# MABP domain-containing protein (Actinomycetes): notes on a helical minibinder

## The two chains

Target, the MABP domain-containing protein: MSGVTNLTVLVDDEPTPDGWIKIGKDLNAGAGGAYLYFAYEKGSGAPITNIIFLLSKDESAPPSYHRIDVDLNKGAGGAYIYAAFTREAHLGSPIDDLDVILGDNSGIQPQAPWRRIDVDLNKGAGGKYVYLVYRNA

Starting binder, 77 residues: QKYHLNKKMLQALQFLVYLEVKLRKAEAEAGTEDGKDNIKYYKQRISNLLDSMAKHFSPEEVREIMAAFEEEMRKLQ

Predicted complex (target, then binder):
């Protein structure tokens, strides 16, 4: 009974919170700017059921979504991108794991049963293509 | 027309409207690479939401959400 229950973004040398899992792939890979990493928590509580990206600087998250207030292109000169997530069952499906994939083209895909969210998190920054991938329970 | 939407149905409606508004803005920019990328993204998220709605709500509830959605989108134009 181990779903992804929480998500954050670590900047530069910020420590991973106790008990959390850091995804050790820089979201600004190959670009200038800050080093950025997703970290997530697993547990028996209410799982995250959907993750979206807000694609403008001051965009509010839709109702029930919690915005993570870190620009994922921080200091890299790219588009503004913020992660947001919900735990509402009717807006998605429970997520039980997260990873990041990197590559030199926009067509990279994870192996099944992983799914890609179709936003390049390094967009316009001149580095690698970077995608969040997730696995449903 | 008045629809009887409970809290969860209203949340699904609000999110569907959010995604559709974003998709329409991206479609207005379809001549650019950013517009094309955003169209792909918002269509993916809409498809994901519709799948979740089908699993969580009854067919009658889905019909009510979709009817309310069509009315909300009409009001925005």
């Amino acid at each position: 009974m181990s779903g992804v229950t929480n998500l954050t973004v670590l900047v530069d040398d910020e420590p991973t919170p106790d008990g959390w899992i850091k995804i050790g792939k820089d979201l600004n890979a190959g670009a200038g700017g800050a080093y950025l990493y997703f970290a997530y928590e697993k547990g028996s509580g209410a799982p995250i059921t959907n993750i979206i990206f807000l694609l403008s600087k001051d965009e509010s998250a839709p109702p029930s979504y919690h915005r993570i207030d870190v620009d994922l292109n921080k200091g890299a000169g790219g588009a503004y991108i913020y992660a947001a997530f919900t735990r509402e069952a009717h807006l998605g499906s429970p997520i039980d794991d997260l990873d990041v994939i990197l590559g030199d083209n926009s067509g990279i895909q994870p192996q099944a049963p992983w799914r890609r969210i179709d936003v390049d998190l390094n967009k316009g920054a001149g580095g690698k293509y970077v995608y969040l991938v997730y696995r449903n329970a | 027309q008045k629809y009887h939407l409970n809290k969860k149905m209203l949340q699904a409606l609000q999110f569907l409207v959010y995604l559709e508004v974003k998709l329409r803005k991206a479609e207005a920019e379809a001549g650019t690479e950013d517009g094309k990328d955003n169209i792909k993204y918002y269509k993916q998220r809409i498809s994901n939401l519709l799948d979740s709605m089908a699993k969580h709500f009854s067919p009658e509830e889905v019909r009510e959400i979709m009817a309310a959605f069509e009315e909300e989108m009409r009001k925005l134009q």

Every structure and every outcome on this page is a computational prediction; no binding has been measured.

## The site

The target presents a mixed surface. Its strand residues Asn50 to Leu54 and Tyr134 form one part, with the loop residues Pro62 to Tyr65 and Arg116 to Val119 nearby. The short stretch Ala89 to Leu91 adds a histidine and a leucine. Charge is scattered around this surface: Glu59 is acidic, Lys123 and Arg116 are basic, and Asp118 is acidic.

The binder covers it with helices 1 and 2. In the starting model, helix 1 places Phe15 against the target's Ile52, Pro62, Tyr65 and Leu91, while Lys22 pairs with Glu59. Helix 2 sets Asp34 and Asp37 against Lys123, and Tyr41 and Gln44 reach the loop around Asp118. Each variant below is compared with the incumbent, the best design so far, which at first is the starting binder.

## Helix 1 and the tyrosines of helix 2

The first variant is A12G/Y18L/D34N. In the incumbent, the binder's Ala12 lightly meets the target's His90 and Leu91, Tyr18 hydrogen-bonds to Glu59 and rests on Pro62, and Asp34 forms a salt bridge with Lys123. Here's the takeaway for A12G/Y18L/D34N: predicted binding deteriorates, by a large margin. The incumbent stays. The model gives no reliable placement for the mutated residues, so their new contacts cannot be read. Leu18 cannot hydrogen-bond through its side chain and Asn34 has no charge, so lost polar contacts may contribute, but the three mutations are not separated.

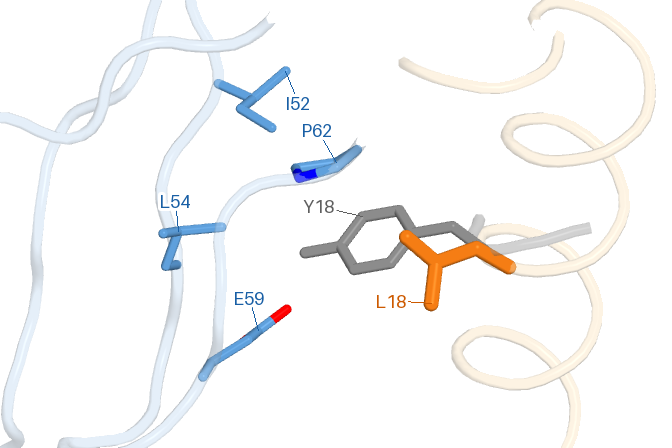
Y18L on helix 1, with the old side chain in gray, the new one in orange, and the target's Ile52, Leu54, Glu59 and Pro62 in blue. These views use one predicted model apiece and draw its polar contacts as dashes; the text follows the consensus of the predictions, so the two can differ.

The next variant, A12S/Y41F/Y42F, also changes Ala12 and removes two hydroxyl groups from helix 2. The binder's Tyr41 hydrogen-bonds to the backbone of the target's Phe53 and lies against Leu55, Ile117, Asp118 and Val119; Tyr42 touches Leu55. If A12S/Y41F/Y42F is engineered into this binder, the target is predicted to find it a much looser partner. The incumbent stays. Again the modelled placement is too uncertain to interpret. Phenylalanine keeps the ring but not the hydroxyl, so a lost hydrogen bond at Tyr41 is a plausible factor, not an isolated one.

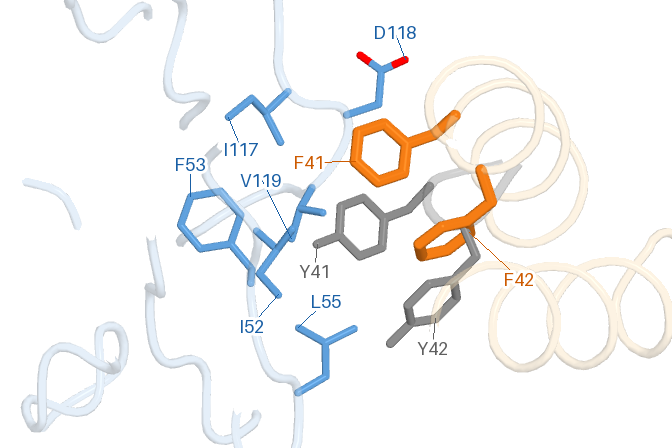
Y41F and Y42F on helix 2, beside the target's Ile52, Phe53, Leu55, Ile117, Asp118 and Val119.

## The acidic pair facing Lys123

D34E/D37S tests the two binder aspartates that both form salt bridges with the target's Lys123. One mutation lengthens the acid; the other replaces it with a small neutral side chain.

QC pass | mut D34E/D37S | predicted affinity flag: FLAT, so the incumbent stays.

Glu34 now only grazes Ala79 and Lys123, and Ser37 grazes Asp118. Elsewhere, the binder's Gln11 gains a hydrogen bond to Ser64. Both modelled salt bridges disappear without a clear predicted cost, perhaps because a surface charge pair adds little here.

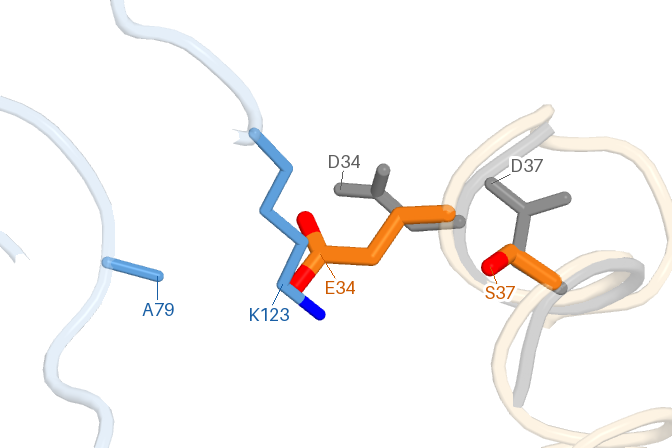
D34E and D37S on helix 2, near the target's Ala79 and Lys123.

## Phe15, Phe57 and the polar contact at Gln44

F15T/F57L reduces two aromatic side chains. The binder's Phe15 fills space against the target's Ile52, Pro62, Tyr65 and Leu91, while Phe57 rests on His90. Here's the takeaway for F15T/F57L: predicted binding holds steady, and the incumbent stays. Thr15 retains Pro62 and Tyr65 but loses Ile52 and Leu91; Leu57 has only a marginal contact with His90. New contacts from Gln11 to Glu88, Lys22 to Glu59 and Ser52 to Leu91 may offset the smaller side chains.

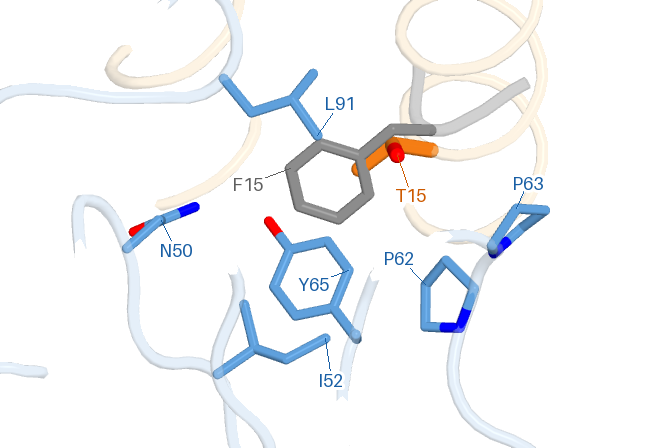
F15T on helix 1, with the target's Asn50, Ile52, Pro62, Pro63, Tyr65 and Leu91.

K8G/Q44L/F57Y returns to the binder's Phe57 and adds two further positions. Lys8 makes a backbone hydrogen bond to the target's His90 and also lies against it. The Gln44 side chain hydrogen-bonds to Asp118 and to the backbone of Arg116 and Asp118. If K8G/Q44L/F57Y is engineered into this binder, the target is predicted to find it a much looser partner, so the incumbent stays. Gly8 keeps the backbone hydrogen bond and Tyr57 still meets His90, but Leu44 loses all the hydrogen bonds and scarcely reaches Asp118. An apolar side chain cannot replace those polar contacts, which is a likely part of the loss. Contacts from Phe15 to Leu91 and from Tyr41 to Ile117 and Asp118 also vanish.

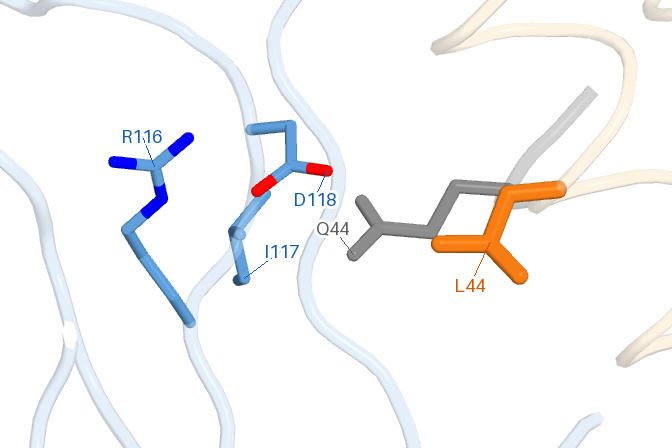
Q44L on helix 2, facing the target's Arg116, Ile117 and Asp118.

## Helix 2 along Asn50 and Gly92

N48I/S52A makes two helix 2 positions more apolar. The binder's Asn48 has slight contact with the target's Asn50 and Tyr134; the Ser52 side chain hydrogen-bonds to the backbone of Gly92.

QC pass | mut N48I/S52A | predicted affinity flag: UP, and this variant becomes the incumbent.

Ile48 keeps the same light contacts. Ala52 gives up the hydrogen bond but now lies against Leu91 as well as Gly92, and the binder's Arg45 gains a hydrogen bond to the backbone of Ile51. Small apolar surface beside Leu91 may help, though the pair does not show which mutation matters more.

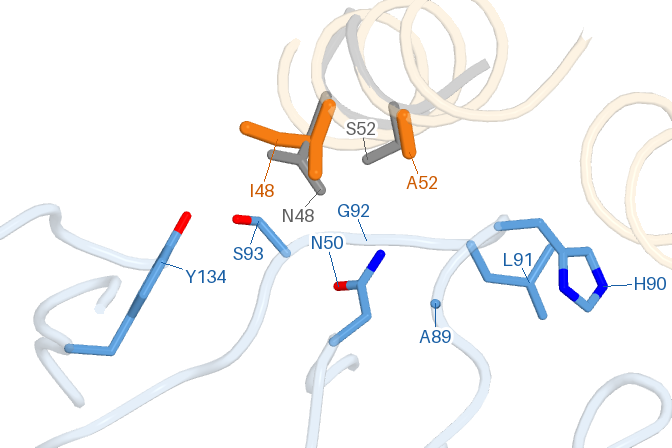
N48I and S52A on helix 2, near the target's Asn50, Ala89, His90, Leu91, Gly92, Ser93 and Tyr134.

K8R/K25A/R45Q is built on that design. The binder's Lys8 meets the target's His90 through both backbone and side chain, Lys25 has no steady target contact, and Arg45 hydrogen-bonds to Asn50 and the backbone of Ile51 while touching Ile117. Here's the takeaway for K8R/K25A/R45Q: predicted binding improves, and this variant is the new incumbent. Arg8 preserves the His90 contacts. Gln45 keeps the Asn50 hydrogen bond and shifts its packing to Ile52. Gln11 gains a hydrogen bond to Ser64, and His56 gains contact with Ala89, including a hydrogen bond to its backbone. A neutral polar side chain seems sufficient at position 45, but the gain belongs to the set.

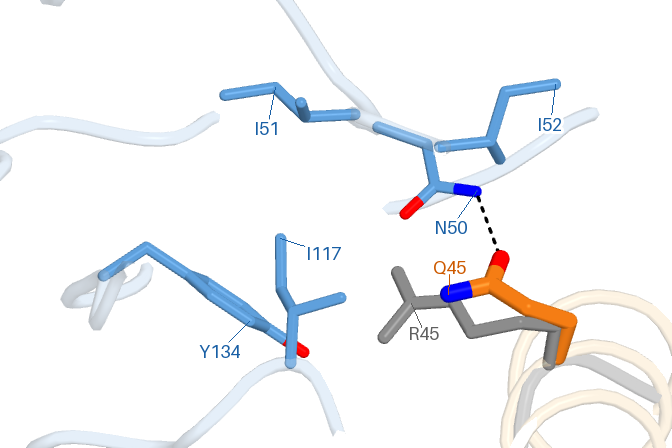
R45Q on helix 2, beside the target's Asn50, Ile51, Ile52, Ile117 and Tyr134.

## Helix 1 beside His90, and Gln44 again

Q11V/A12S swaps polarity between neighbors on helix 1. The binder's Gln11 hydrogen-bonds to the target's Ser64 and His90, while Ala12 makes slight contact with Leu91. If Q11V/A12S is engineered into this binder, the target is predicted to find it an unchanged partner, and the incumbent stays. Val11 trades both hydrogen bonds for contact with Leu91; Ser12 remains at the margin of His90 and Leu91. The apolar contact may compensate for the lost polar ones.

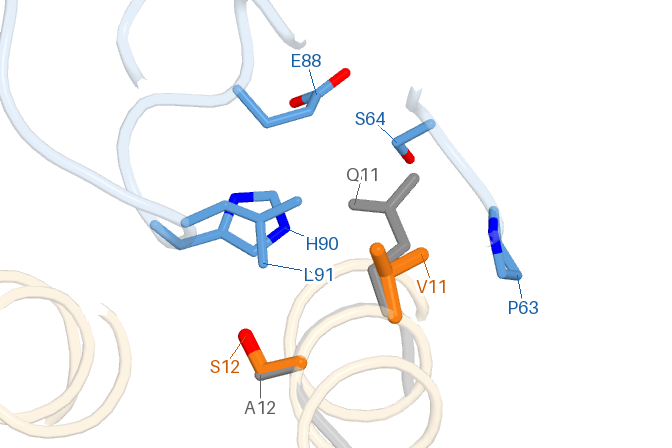
Q11V and A12S on helix 1, with the target's Pro63, Ser64, Glu88, His90 and Leu91.

F15R/Q44H changes one large apolar contact and one polar one. In the incumbent, the binder's Phe15 touches the target's Ile52, Pro62 and Tyr65, and Gln44 holds its hydrogen bonds around Arg116 and Asp118.

QC pass | mut F15R/Q44H | predicted affinity flag: DOWN, by a wide margin, so the incumbent stays.

Arg15 still reaches Ile52 and Pro62 but loses Tyr65. His44 turns to Arg115 and Tyr134, abandoning the Arg116 and Asp118 contacts. Placing a charge in an apolar patch may be costly, as may losing Gln44's contacts; the two effects are not separated.

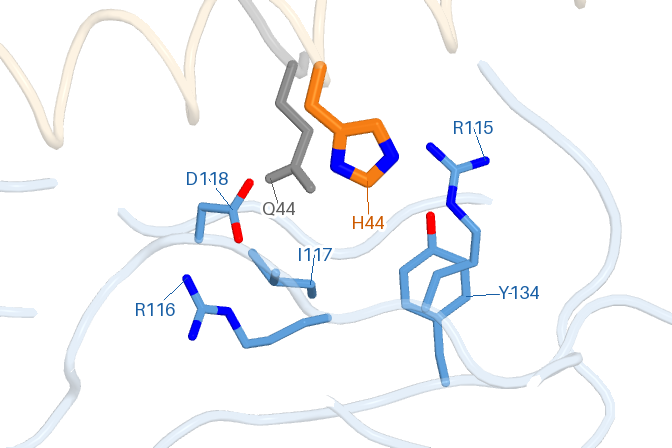
Q44H on helix 2, with the target's Arg115, Arg116, Ile117, Asp118 and Tyr134.

## Lys40 and the outer positions

K2L/E27Q/K40V includes two binder residues, Lys2 and Glu27, with no steady target contact. The third, Lys40, touches the target's Asp118 but sits near the like-charged Arg116. Here's the takeaway for K2L/E27Q/K40V: predicted binding holds steady, and the incumbent stays. Leu2 and Gln27 remain away from the target, and Val40 keeps contact with Asp118. Removing the positive charge should ease repulsion from Arg116, but no net benefit is predicted.

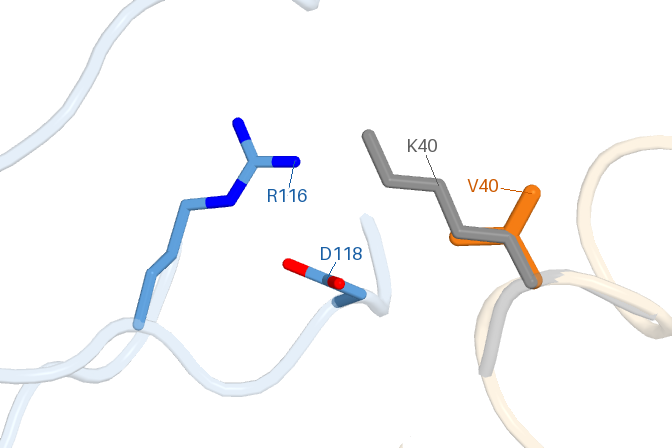
K40V on helix 2, beside the target's Arg116 and Asp118.

S58T/E61Q changes the binder's loop residue Ser58 and helix 3 residue Glu61, neither of which has a steady target contact. If S58T/E61Q is engineered into this binder, the target is predicted to find it an unchanged partner. The incumbent stays. Thr58 and Gln61 also remain clear of the target, which fits the flat result.

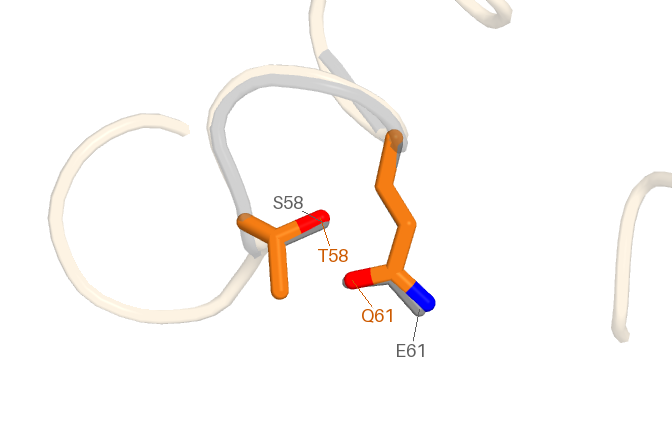
S58T and E61Q, where no target residue lies close enough to be drawn.

## Positions 45, 52 and 41 on helix 2

K40R/Q45M/A52S alters three contacting binder residues. Lys40 sits by the target's Arg116 and Asp118, Gln45 hydrogen-bonds to Asn50 and touches Ile52, and Ala52 lies on Leu91 and Gly92.

QC pass | mut K40R/Q45M/A52S | predicted affinity flag: FLAT, so the incumbent stays.

Arg40 behaves like Lys40. Met45 retains Ile52 but loses the Asn50 hydrogen bond. Ser52 gains hydrogen bonds to the backbone of Ala89, His90 and Gly92 but loses Leu91. These gains and losses may balance.

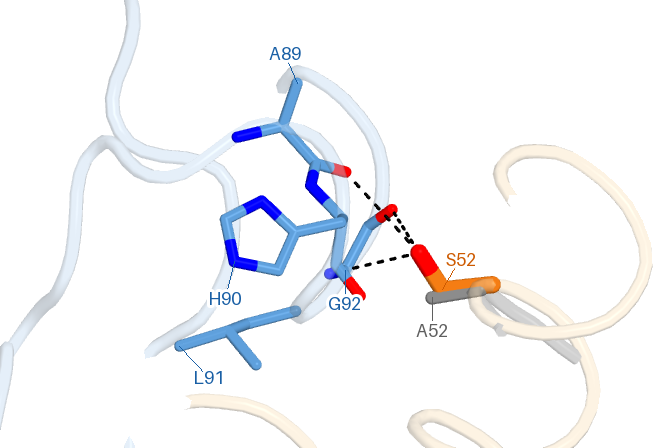
A52S on helix 2, near the target's Ala89, His90, Leu91 and Gly92.

Y41M/A52Y removes an aromatic residue at one position and introduces one at another. The binder's Tyr41 hydrogen-bonds to the backbone of the target's Phe53 and covers Leu55, Ile117, Asp118 and Val119; Ala52 meets Leu91 and Gly92. Here's the takeaway for Y41M/A52Y: predicted binding deteriorates sharply, and the incumbent stays. Met41 keeps only Leu55 and Val119. Tyr52 reaches His90, Gly92 and the backbone of Ala89, but contacts from Arg8, Gln11 and Gln14 on helix 1 are lost. Methionine cannot supply tyrosine's hydroxyl, and the bulk of Tyr52 may disturb the fit; their shares are unknown.

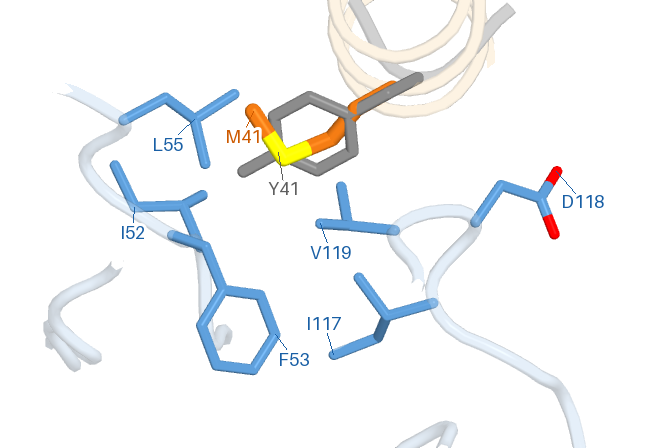
Y41M on helix 2, with the target's Ile52, Phe53, Leu55, Ile117, Asp118 and Val119.

R8H/Q45Y places two ring-bearing side chains at the interface. The binder's Arg8 meets the target's His90, and Gln45 holds Asn50 and Ile52. If R8H/Q45Y is engineered into this binder, the target is predicted to find it a looser partner, and the incumbent stays. His8 keeps its contacts. Tyr45 gains broad contact with Asn50, Ile51, Ile52 and Ile117, plus a hydrogen bond to the backbone of Ile51. Those extra contacts do not explain the decline; one visible loss is Gln44's hydrogen bond to Asp118.

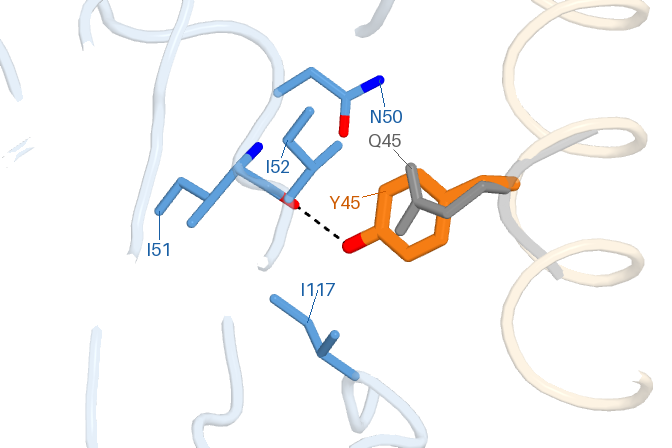
Q45Y on helix 2, beside the target's Asn50, Ile51, Ile52 and Ile117.

## Position 8 and its partners

R8K/D37E makes two charge-preserving mutations. The binder's Arg8 contacts the target's His90 through backbone and side chain, and Asp37 pairs with Lys123.

QC pass | mut R8K/D37E | predicted affinity flag: FLAT, so the incumbent stays.

Lys8 still touches His90 but loses the backbone hydrogen bond, and Glu37 only skims Asp118 and Lys123. His56 also loses Ala89. Preserving the charges may soften these losses, although the contacts alone do not settle it.

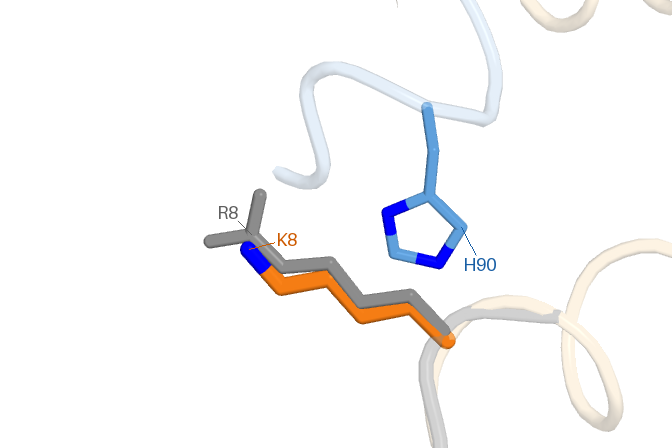
R8K on helix 1, facing the target's His90.

R8Y/L49A pairs a new aromatic residue with a trimmed leucine. The binder's Arg8 meets the target's His90, and Leu49 touches Leu91. Here's the takeaway for R8Y/L49A: predicted binding holds steady, and the incumbent stays. Tyr8 rests on His90 without the backbone hydrogen bond, and Ala49 has no steady contact. Phe15 now reaches Leu91, which may cover for the shortened side chain, while His56 loses Ala89.

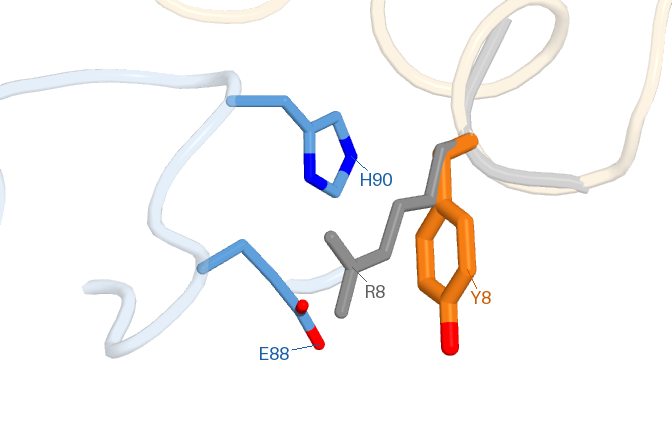
R8Y on helix 1, near the target's Glu88 and His90.

## The center of helix 2 and the apolar patch

K40I/Q44Y/A52V changes three binder residues along helix 2: Lys40 beside the target's Arg116 and Asp118, Gln44 with its hydrogen bonds to that same loop, and Ala52 against Leu91 and Gly92. If K40I/Q44Y/A52V is engineered into this binder, the target is predicted to find it a looser partner. The incumbent stays. Ile40 barely meets Asp118, and Tyr44 has only slight contact with Arg115 and Tyr134. Val52 adds His90 to its neighbors, so the loss of Gln44's hydrogen bonds is a more likely contributor than lost contact at position 52.

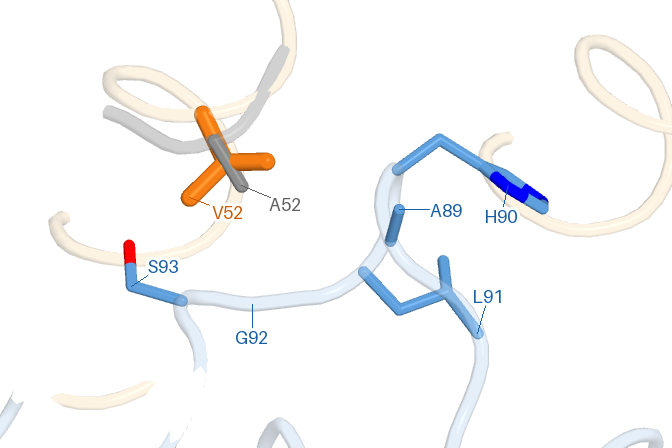
A52V on helix 2, with the target's Ala89, His90, Leu91, Gly92 and Ser93.

K40L/I48M exchanges one charged and one branched side chain. The binder's Lys40 lies by the target's Arg116 and Asp118; Ile48 lightly touches Asn50, Leu91, Gly92 and Tyr134.

QC pass | mut K40L/I48M | predicted affinity flag: FLAT, so the incumbent stays.

Leu40 has little contact with Asp118, and Met48 keeps only slight contact with Asn50 and Tyr134. Both positions have modest contacts to begin with, which may explain the tolerance.

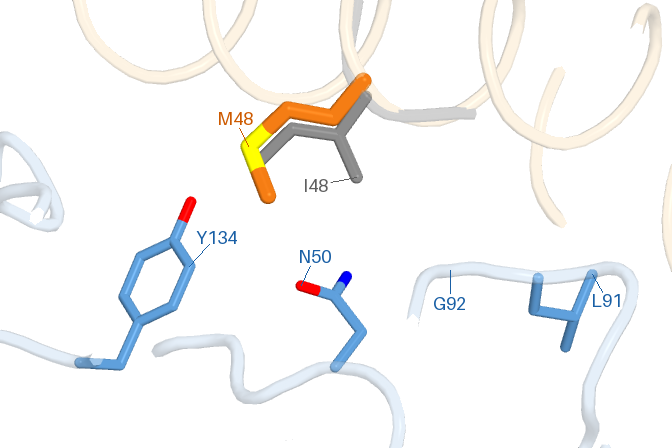
I48M on helix 2, near the target's Asn50, Leu91, Gly92 and Tyr134.

Q11I/F15I puts isoleucine at two helix 1 positions. The binder's Gln11 hydrogen-bonds to the target's Ser64 and His90, and Phe15 touches Ile52, Pro62 and Tyr65. Here's the takeaway for Q11I/F15I: predicted binding holds steady, and the incumbent stays. Ile11 turns to Leu91. Ile15 gives up Ile52 but meets Pro62, Pro63, Tyr65 and Leu91. Apolar contact probably offsets the missing hydrogen bonds.

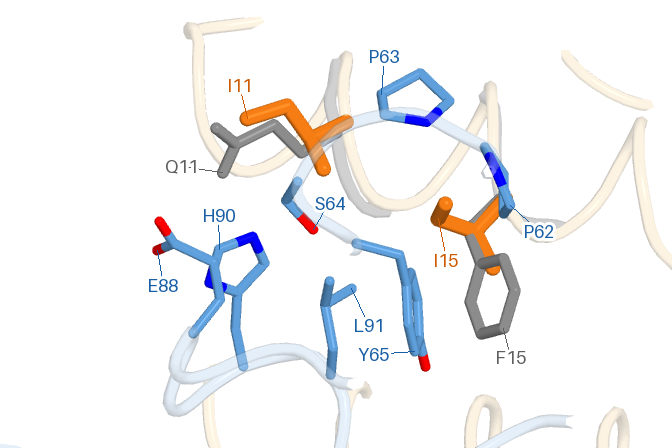
Q11I and F15I on helix 1, with the target's Pro62, Pro63, Ser64, Tyr65, Glu88, His90 and Leu91.

## The resulting design

The overall best is the K8R/K25A/R45Q variant, which also carries N48I/S52A. It is predicted to bind far better than the starting binder.

Final binder: QKYHLNKRMLQALQFLVYLEVKLRAAEAEAGTEDGKDNIKYYKQQISILLDAMAKHFSPEEVREIMAAFEEEMRKLQ

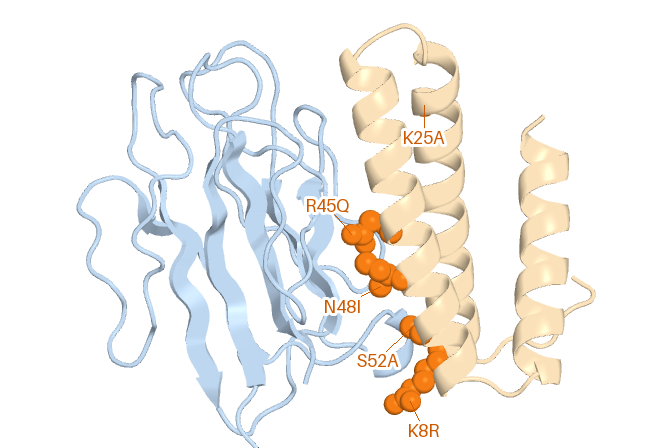
The whole final complex, with the target in pale blue, the binder in pale orange, and the side chains that differ from the start as orange spheres.

## What this target wants from a binder

The predictions favor a polar anchor at the binder's position 44. Gln44 bonds with the target's Arg116 and Asp118, and every variant that replaces it, with leucine, histidine or tyrosine, is predicted to be worse. Tyrosine is favored at position 41, where it combines a broad surface with a hydrogen bond to Phe53's backbone; both variants without it fall far behind. All of these tests include other mutations, so the evidence is consistent rather than isolated.

Near Leu91 and Gly92, a small residue at position 52 is the safer choice: alanine is in the best design and serine comes out level in a later combination, whereas valine and tyrosine appear only in losing ones. At position 45, glutamine suits Asn50 and Ile52; methionine is tolerated, while tyrosine accompanies a decline despite more contacts.

Position 15 favors a side chain without charge against Pro62 and Tyr65. Phenylalanine, isoleucine and threonine all look workable, while arginine appears in a much weaker pair. Position 11 accepts either glutamine's hydrogen bonds or an apolar contact with Leu91. Position 8 tolerates several side chains against His90, and position 40 is similarly permissive.

The acids facing Lys123 look helpful but not strictly required, since losing both modelled salt bridges leaves the prediction level. The main things to avoid are giving up the polar contacts at 44 and 41, placing a charge at 15, and assuming that a larger side chain or a longer set of contacts means tighter predicted binding.